# Designing an antibody Fv against an HPr domain-containing protein

The starting design is an antibody Fv modelled against an HPr domain-containing protein from Lachnospiraceae. Its heavy chain covers a largely hydrophobic helical surface, and its light chain reaches across to a neighboring strand.

Target sequence: MEIRIKLNTVKNAMLFATVCDNYEEDIDYICGRYQIDAKSILGIMGIGLERECTVVFHSEDEYVKNKFKEDMKLWIVEE

Starting design: VH: QVQLVQSGAEVKKPGSSVKVSCKASGGTSDYYEDSWVRQAPGQGLEYLGYIQDLFGFTRYNQKFKGRVTITADKSTSTAYMELSSLRSEDTAVYYCARWEFYDYSSDIDVYWGQGTMVTVSS VL: DVVMTQSPLSLPVTLGQPASISCRSSQSSPPYSGEVYLYWFQQRPGQSPRRLIYKASNRFSGVPDRFSGSGSGTDFTLKISRVEAEDVGVYYCMQITNTLYTFGQGTKLEIK

Structure prediction before any mutation:
Amino acid sequence: MEIRIKLNTVKNAMLFATVCDNYEEDIDYICGRYQIDAKSILGIMGIGLERECTVVFHSEDEYVKNKFKEDMKLWIVEE
Amino acid sequence: QVQLVQSGAEVKKPGSSVKVSCKASGGTSDYYEDSWVRQAPGQGLEYLGYIQDLFGFTRYNQKFKGRVTITADKSTSTAYMELSSLRSEDTAVYYCARWEFYDYSSDIDVYWGQGTMVTVSS
Amino acid sequence: DVVMTQSPLSLPVTLGQPASISCRSSQSSPPYSGEVYLYWFQQRPGQSPRRLIYKASNRFSGVPDRFSGSGSGTDFTLKISRVEAEDVGVYYCMQITNTLYTFGQGTKLEIK
């Protein structure tokens, strides 16, 4: 499942990384050419926060995917 | 600049536990992680885990997952690392390191404590 | 698990001459991102480690211009353009991976 997000602040990035780490699934954070572990604040900060990025949640479970999408709701970029 | 001051050297017996403290002062960032790294005599650096300031989230190197506990007390600006079931191979200098983050910069700062020697012997 | 391999492990250098230290990751996952995760640290004799380079090529504040980093993917290099006496110590690369932090074995730089 792919979700477009924008974090903007370090506080949001720390919360995002913490939320992602509650899941056992692999989660990618992709910005342009860069792809990092969404659970790593150091990786997220290394890319930067001022742009739209894609989160890839690796699951086939519709219940878990819907829960993850709800957790991402504050950061989702509509378009 | 943040300054990290660690607790003093400790001598421990096998099977016991040790808790090392790391007190921070002078930091300017509201957002940081405190990590723990060790170095056995004559050896390289080995990562143990970290604690995040904002939500207290912890993550451990799986090699130490069952034996390492990292905590923090925000009221005293002190992080702690506890290593249980000590063995002679746990003899090392233990360092804390603080990673600081800033809203207006993609720069990441890191600062190291002076180290705490832990000796495990009978 | 990811392994970070440094070369050489021992590096004798004449004062004022350049030095070069290689660091190789056993994993480049994902492509184009290895440099985001790559840091260099210096440990002088009897001291704690200190920061040098973040994101493969960015000097931390206060690090002299003679230190430079480069590389991408799995292959990274730390260079010292002119070695000074104060540069003696052990240099570590570190990569942040899915298994948290992984350090190289260290490269001991000595003045010959």
């Amino acid at each position: 499942m792919e979700i477009r997000i924008k974090l903007n602040t370090v506080k949001n990035a720390m919360l995002f990384a913490t939320v992602c780490d509650n899941y056992e699934e692999d989660i990618d954070y992709i910005c342009g050419r860069y792809q990092i572990d969404a659970k790593s604040i150091l990786g997220i900060m290394g890319i930067g926060l001022e742009r739209e990025c894609t989160v890839v949640f690796h699951s086939e479970d519709e219940y878990v995917k819907n829960k993850f999408k709800e957790d991402m709701k504050l950061w989702i970029v509509e378009e | 600049q943040v300054q990290l001051v660690q607790s003093g050297a400790e001598v421990k017996k096998p099977g016991s536990s040790v808790k090392v403290s790391c007190k921070a002062s002078g930091g300017t960032s509201d957002y940081y992680e405190d990590s723990w790294v060790r170095q056995a005599p004559g050896q390289g650096l080995e990562y143990l885990g970290y604690i995040q300031d904002l939500f207290g989230f912890t993550r451990y190197n799986q090699k130490f997952k069952g034996r390492v506990t990292i905590t923090a007390d925000k009221s005293t600006s002190t992080a702690y690392m506890e290593l249980s079931s000590l063995r002679s191979e746990d003899t090392a200098v233990y360092y804390c390191a603080r990673w600081e983050f800033y809203d207006y910069s993609s720069d990441i700062d890191v600062y190291w404590g002076q180290g705490t020697m832990v000796t495990v012997s009978s | 698990d990811v392994v970070m391999t440094q070369s050489p492990l021992s590096l004798p250098v004449t004062l004022g001459q350049p030095a070069s230290i290689s660091c190789r990751s056993s994993q480049s996952s994902p492509p184009y991102s290895g440099e985001v995760y790559l840091y260099w640290f210096q440990q002088r004799p009897g001291q704690s480690p200190r920061r040098l380079i973040y994101k493969a090529s960015n000097r931390f504040s206060g690090v002299p211009d003679r230190f430079s980093g480069s590389g991408s993917g799995t292959d990274f290099t730390l260079k010292i353009s002119r070695v000074e006496a104060e540069d003696v110590g052990v240099y570590y690369c570190m990569q942040i991976t899915n298994t948290l932090y992984t350090f190289g074995q260290g490269t001991k730089l000595e003045i010959k």

Numbering is sequential along each chain. Binder residues are marked heavy or light, and all others belong to the target.

At the center, heavy Phe101 nestles among Val10, Met14, Ile41, Leu42 and Met45. Toward the edges, heavy Arg59 forms salt bridges with Asp21 and Asp37, while light CDR-L1 follows the stretch from Arg33 to Asp37.

Every structure and outcome here is computed, not measured. Each candidate is built from and compared with the reference, the best design so far.

## Candidate 1

Problem: What do heavy Phe57His and light Tyr32Gly do together?

Solution: Predicted affinity increases, and both mutations enter the reference. Heavy His57 still lies against Thr18 and Asp21, but its polar ring adds a hydrogen bond to the aspartate. Light Gly32 gives up most contact with Arg33. The new bond plausibly helps, though neither mutation is tested alone.

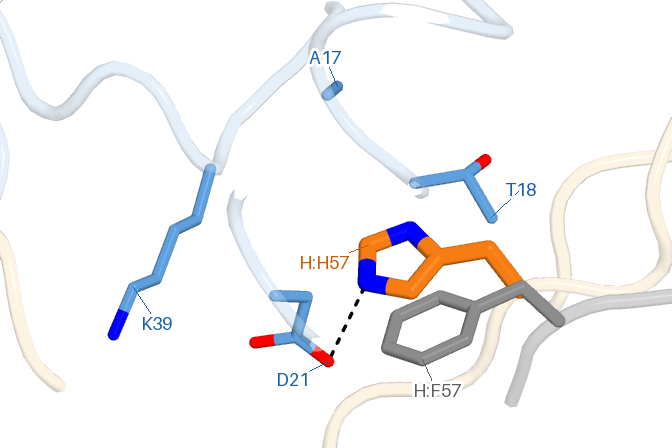
Heavy Phe57His near Thr18 and Asp21, with the old side chain gray, the new one orange and target residues blue. The close-ups each come from a single predicted structure, whose polar contacts are dashed; the text counts only contacts that most of the models share.

## Candidate 2

Problem: How does heavy Arg59Phe fare with heavy Phe101Met?

Solution: The pair ranks far lower. No reliable pose emerges, so the new contacts are unknown. Likely costs are the charge that paired with Asp21 and Asp37 and the ring that filled the hydrophobic center.

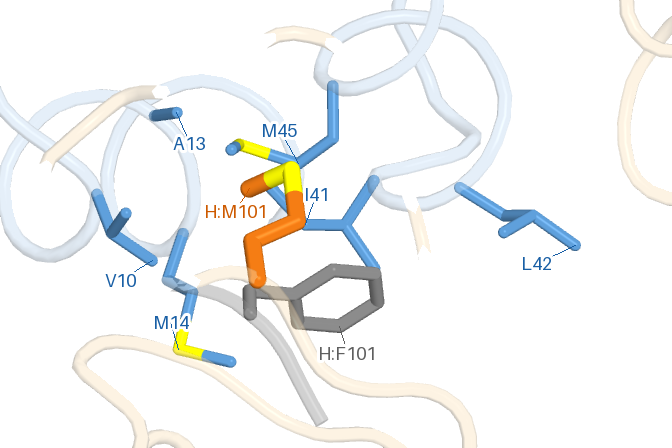
Heavy Phe101Met, overlaid on the reference pose, among Val10, Met14, Ile41, Leu42 and Met45.

## Candidate 3

Problem: What follows from heavy Arg59Gln and heavy Asp103Ile?

Solution: The calculation strongly disfavors them and cannot place the binder confidently. Glutamine cannot form the arginine's salt bridges, and isoleucine's side chain cannot replace the aspartate's hydrogen bond to the Val10 backbone. Either loss could matter.

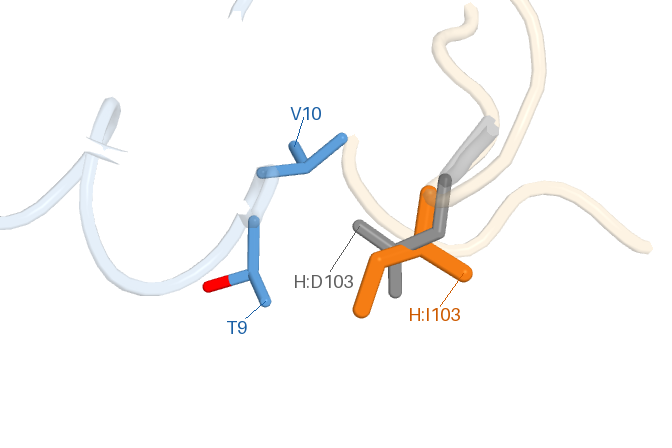
Heavy Asp103Ile, overlaid on the reference pose, beside Thr9 and Val10.

## Candidate 4

Problem: Where do the heavy mutations Tyr32Met, Asp103Ser and Ser105Arg lead?

Solution: Predicted affinity decreases sharply, and the pose is uncertain. In the reference, heavy Tyr32 only grazes Met14, as heavy Ser105 does Met45. Disruption of heavy Asp103's bond to Val10 is therefore a natural suspect, though unproven.

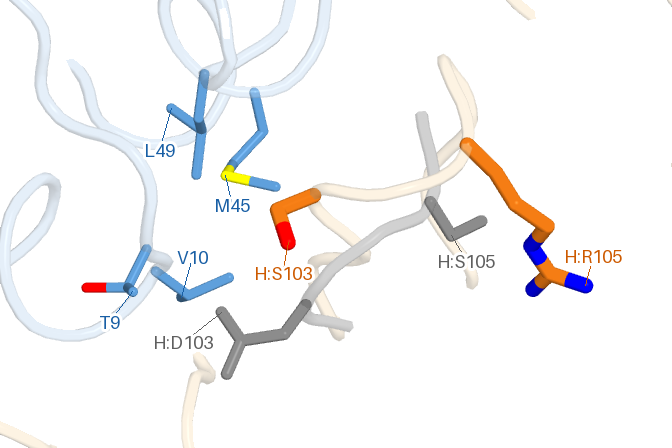
Heavy Asp103Ser and heavy Ser105Arg, overlaid on the reference pose, near Thr9, Val10 and Met45.

## Candidate 5

Problem: What does heavy Trp99Val do alone?

Solution: It ranks lower. Tryptophan rests against Leu42, which the smaller valine scarcely reaches. Light Tyr39 picks up contact with Leu42, but heavy Ile108 loses Met45 and light Val36 loses Gly46 and Ile47. The large ring seems to support the surrounding packing.

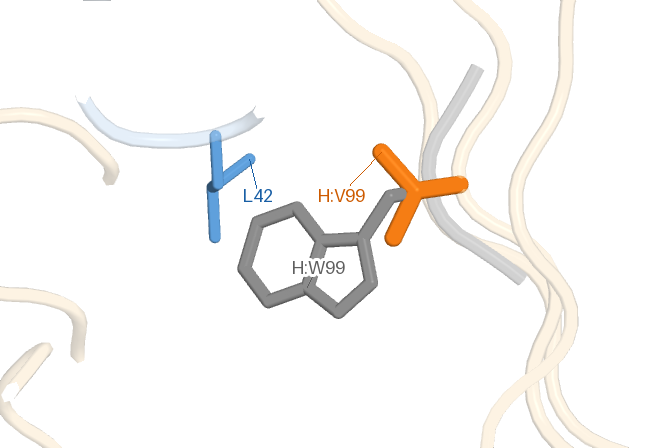
Heavy Trp99Val beside Leu42.

## Candidate 6

Problem: How does light Asn98Lys compare?

Solution: The calculation favors it, and it becomes the reference. Both side chains only brush Asp37, so direct contacts do not explain the gain. Longer-range attraction between lysine and the aspartate is one possibility.

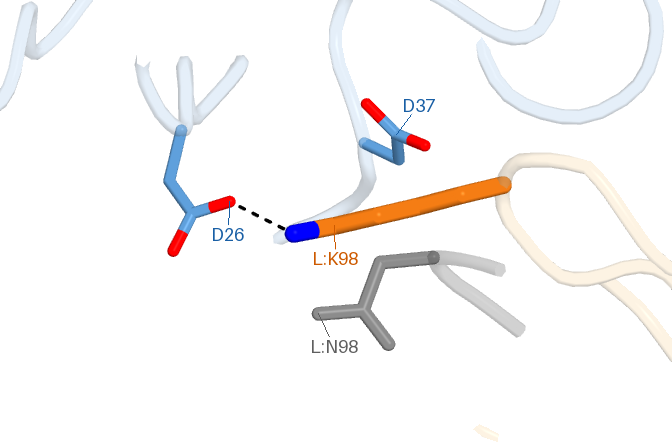
Light Asn98Lys near Asp26 and Asp37.

## Candidate 7

Problem: What is the effect of heavy Asp103Phe?

Solution: It ranks much lower. The hydrogen bond to the Val10 backbone gives way to packing against Met14, and the binder shifts. Heavy Tyr31 trades Val10 for Ile41, while heavy Gln52 loses Met14. The small polar aspartate appears to position the binder in a way the ring cannot.

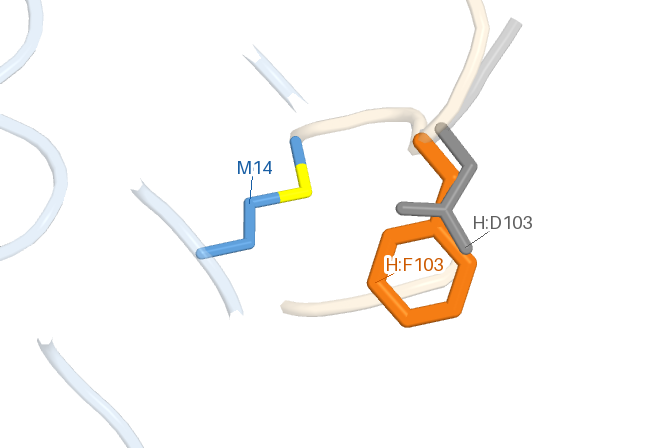
Heavy Asp103Phe near Met14, with the reference overlaid on the new pose.

## Candidate 8

Problem: What happens with heavy Tyr31Asp and heavy His57Phe?

Solution: A large decrease in predicted affinity follows, with no dependable pose. The mutations remove a ring covering Val10, Lys11 and Met14 and a hydrogen bond to Asp21. The starting design accommodates heavy Phe57, so losing the tyrosine probably contributes.

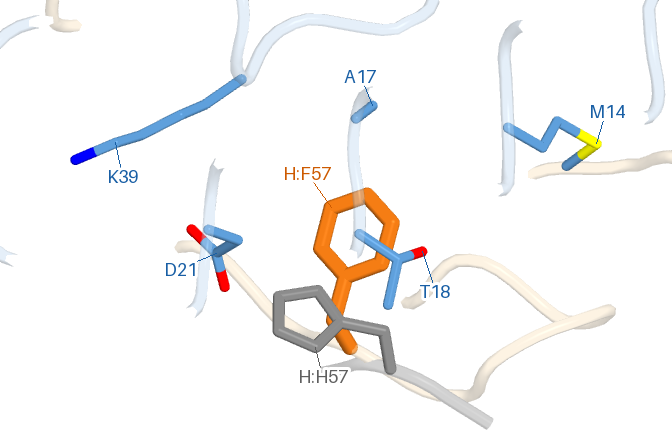
Heavy His57Phe near Thr18 and Asp21.

## Candidate 9

Problem: How do heavy Arg59His and heavy Tyr102Trp rank?

Solution: They rank lower. Histidine, shorter and mostly neutral, loses the Asp21 salt bridge and finds no lasting contact. Heavy Trp102 merely skims Val10. The lost bridge may outweigh any relief from removing a positive charge near Lys39.

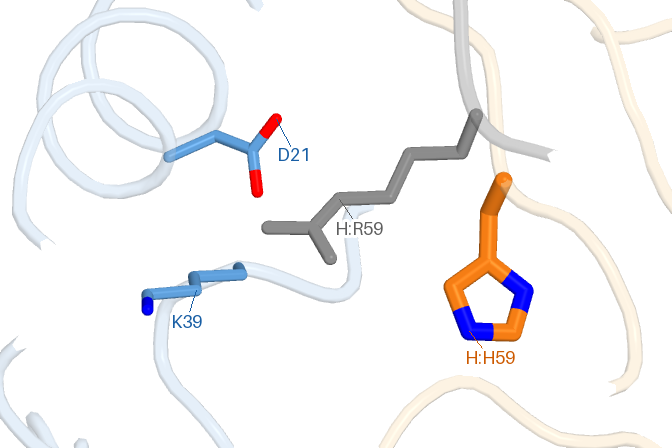
Heavy Arg59His near Asp21 and Lys39.

## Candidate 10

Problem: What comes of heavy Tyr31Phe, heavy Arg59Tyr and light Gly32Glu?

Solution: The calculation disfavors the set. Heavy Phe31 preserves packing against Val10, Lys11 and Met14, and light Glu32 reaches Arg33. Heavy Tyr59 holds no stable contact, again suggesting that the Asp21 salt bridge matters.

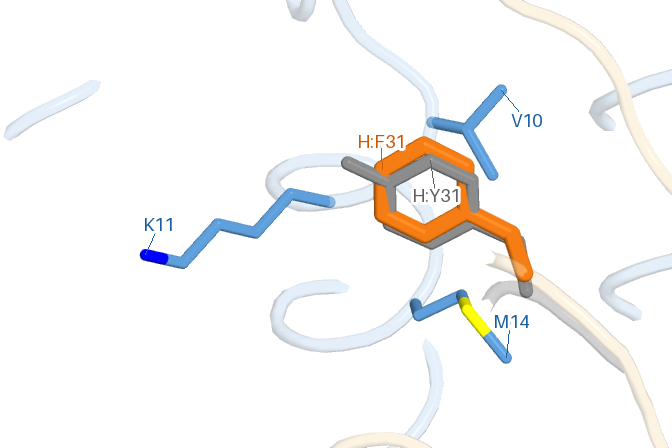
Heavy Tyr31Phe beside Val10, Lys11 and Met14.

## Candidate 11

Problem: How do heavy Tyr102Leu, heavy Asp103Arg and light Gly32Tyr fare?

Solution: Predicted affinity decreases steeply. Heavy Leu102 and light Tyr32 make only glancing contacts, while heavy Arg103 loses the Val10 backbone bond. Heavy Gln52's bond to the Met14 backbone and light Glu35's salt bridge with Arg33 also disappear. Replacing the aspartate is a plausible main cause.

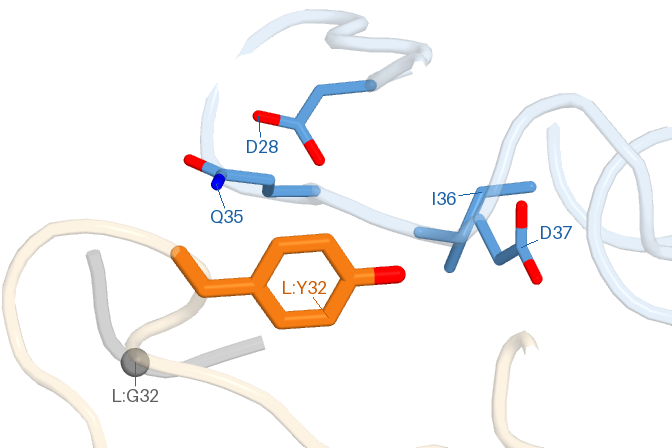
Light Gly32Tyr near Gln35 and Ile36, with the reference overlaid on the new pose.

## Candidate 12

Problem: What does light Thr97Val do?

Solution: The ranking is about the same, so the reference stays. Swapping a hydroxyl for a methyl preserves size, and neither residue consistently touches the target, which may explain the indifference.

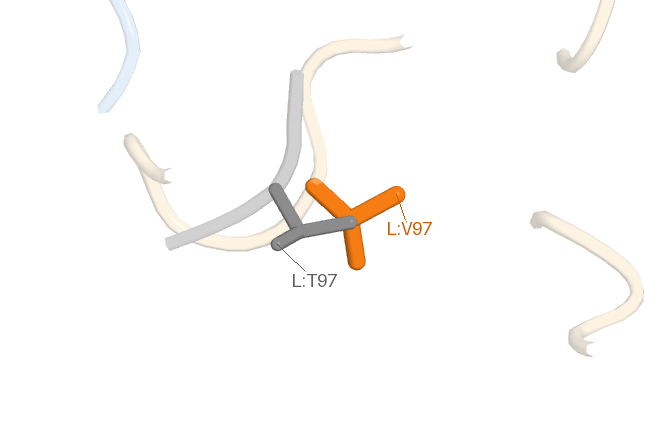
Light Thr97Val, with no target residue close enough to draw.

## Candidate 13

Problem: What results from heavy Tyr31Asp with heavy Tyr32Glu?

Solution: This candidate ranks lower. Heavy Asp31 retains Val10 and Met14 but loses Lys11 despite their opposite charges, and heavy Glu32 stays at the fringe of Met14. An aromatic ring probably suits this largely nonpolar patch better than a carboxylate.

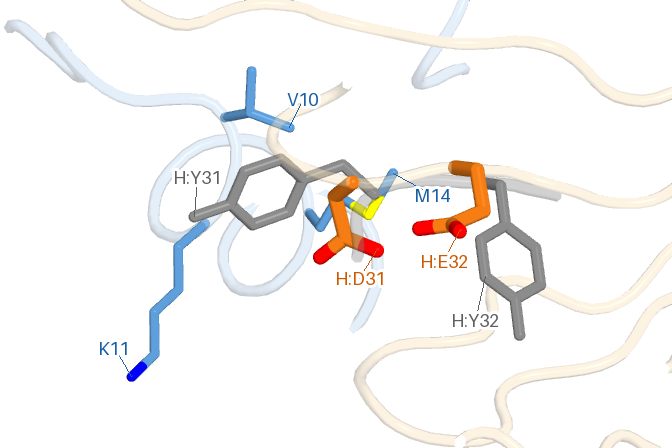
Heavy Tyr31Asp and heavy Tyr32Glu near Val10, Lys11 and Met14.

## Candidate 14

Problem: How do heavy Phe55Val, light Ser33Thr and light Tyr101Val compare?

Solution: They rank higher, and all are carried forward. Light Thr33 hydrogen-bonds to the Gln35 backbone, where the reference's serine simply rests against Tyr34 and Gln35. Both valines shed packing, heavy Val55 against Met14 and Leu15 and light Val101 against Leu42. The bond may compensate, but its contribution is not isolated.

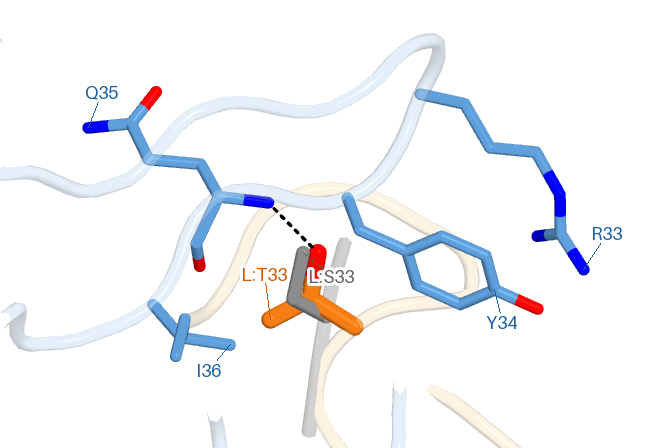
Light Ser33Thr beside Tyr34 and Gln35.

## Candidate 15

Problem: What happens with heavy Ile108Val and light Tyr37Leu?

Solution: Predicted affinity decreases. The shorter heavy Val108 keeps Met45 but loses Leu42. Light Leu37 gains Tyr34 and Ile47 while giving up Ile36 and the hydrogen bond to the Asp37 backbone. Light Thr33's backbone bond also goes. The new packing apparently cannot offset these losses.

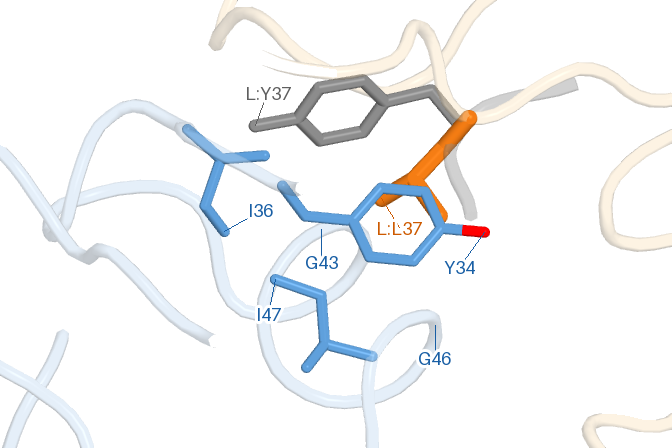
Light Tyr37Leu among Tyr34, Ile36, Gly43 and Ile47, with the reference overlaid on the new pose.

## Candidate 16

Problem: What do heavy Gln52Leu and light Gly32Tyr do together?

Solution: Favored by the calculation, the pair joins the reference. Heavy Leu52 gives up a hydrogen bond to Thr18 but touches Ile41 as well as Met14, and light Tyr32 leans on Arg33. Heavy Val55 gains packing while heavy Leu54 loses some. Leucine plausibly suits the hydrophobic center, although either mutation could drive the gain.

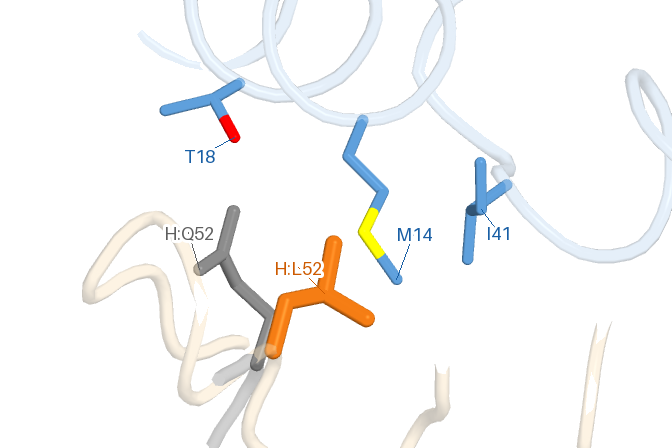
Heavy Gln52Leu among Met14, Thr18 and Ile41.

## Candidate 17

Problem: What is the effect of heavy Val55Phe?

Solution: Predicted affinity is essentially unchanged, and the reference keeps valine. Both side chains meet Met14 and Leu15. With the ring present, heavy Leu52 loses Ile41 and heavy Leu54 loses Met14, perhaps cancelling any benefit of its size.

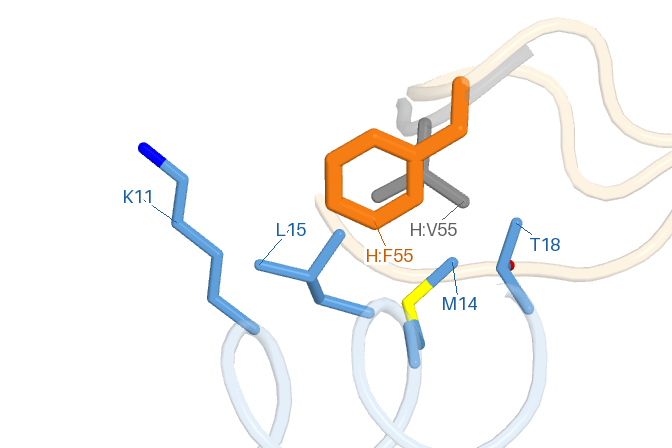
Heavy Val55Phe beside Met14 and Leu15.

## The final design and what the target wants

Candidate 16 is the best overall, ranking far higher than the start with a confidently predicted interface. It carries heavy Gln52Leu, Phe55Val and Phe57His, and light Ser33Thr, Asn98Lys and Tyr101Val. Light position 32 has returned to tyrosine.

Final design: VH: QVQLVQSGAEVKKPGSSVKVSCKASGGTSDYYEDSWVRQAPGQGLEYLGYILDLVGHTRYNQKFKGRVTITADKSTSTAYMELSSLRSEDTAVYYCARWEFYDYSSDIDVYWGQGTMVTVSS VL: DVVMTQSPLSLPVTLGQPASISCRSSQSSPPYTGEVYLYWFQQRPGQSPRRLIYKASNRFSGVPDRFSGSGSGTDFTLKISRVEAEDVGVYYCMQITKTLVTFGQGTKLEIK

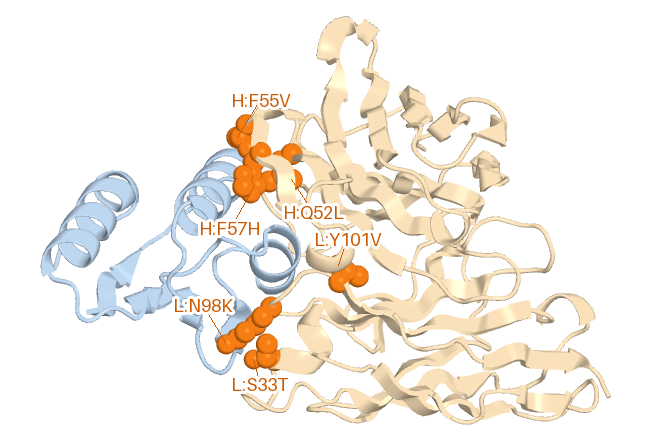
The final complex, with the target pale blue, the binder pale orange and side chains that differ from the start as orange spheres.

The predictions favor hydrophobic cover over Val10, Met14, Ile41, Leu42 and Met45, supplied by aromatic rings at heavy 31, 99 and 101 and aliphatic side chains at heavy 52 and 108. Among these, only heavy Trp99 is tested alone. Heavy 55 accepts valine or phenylalanine.

Around this center, they favor specific polar partners: heavy Asp103 for the Val10 backbone, heavy His57 and heavy Arg59 for Asp21, and light Thr33 for the Gln35 backbone. Lysine is preferred to asparagine at light 98, and tyrosine appears to suit light 37 beside Ile36.

The changes to avoid, by these predictions, are replacing heavy Asp103 or heavy Arg59, shrinking the heavy side chains over Leu42, and placing aspartate at heavy 31. Every candidate that does so ranks lower, although most carry other mutations too.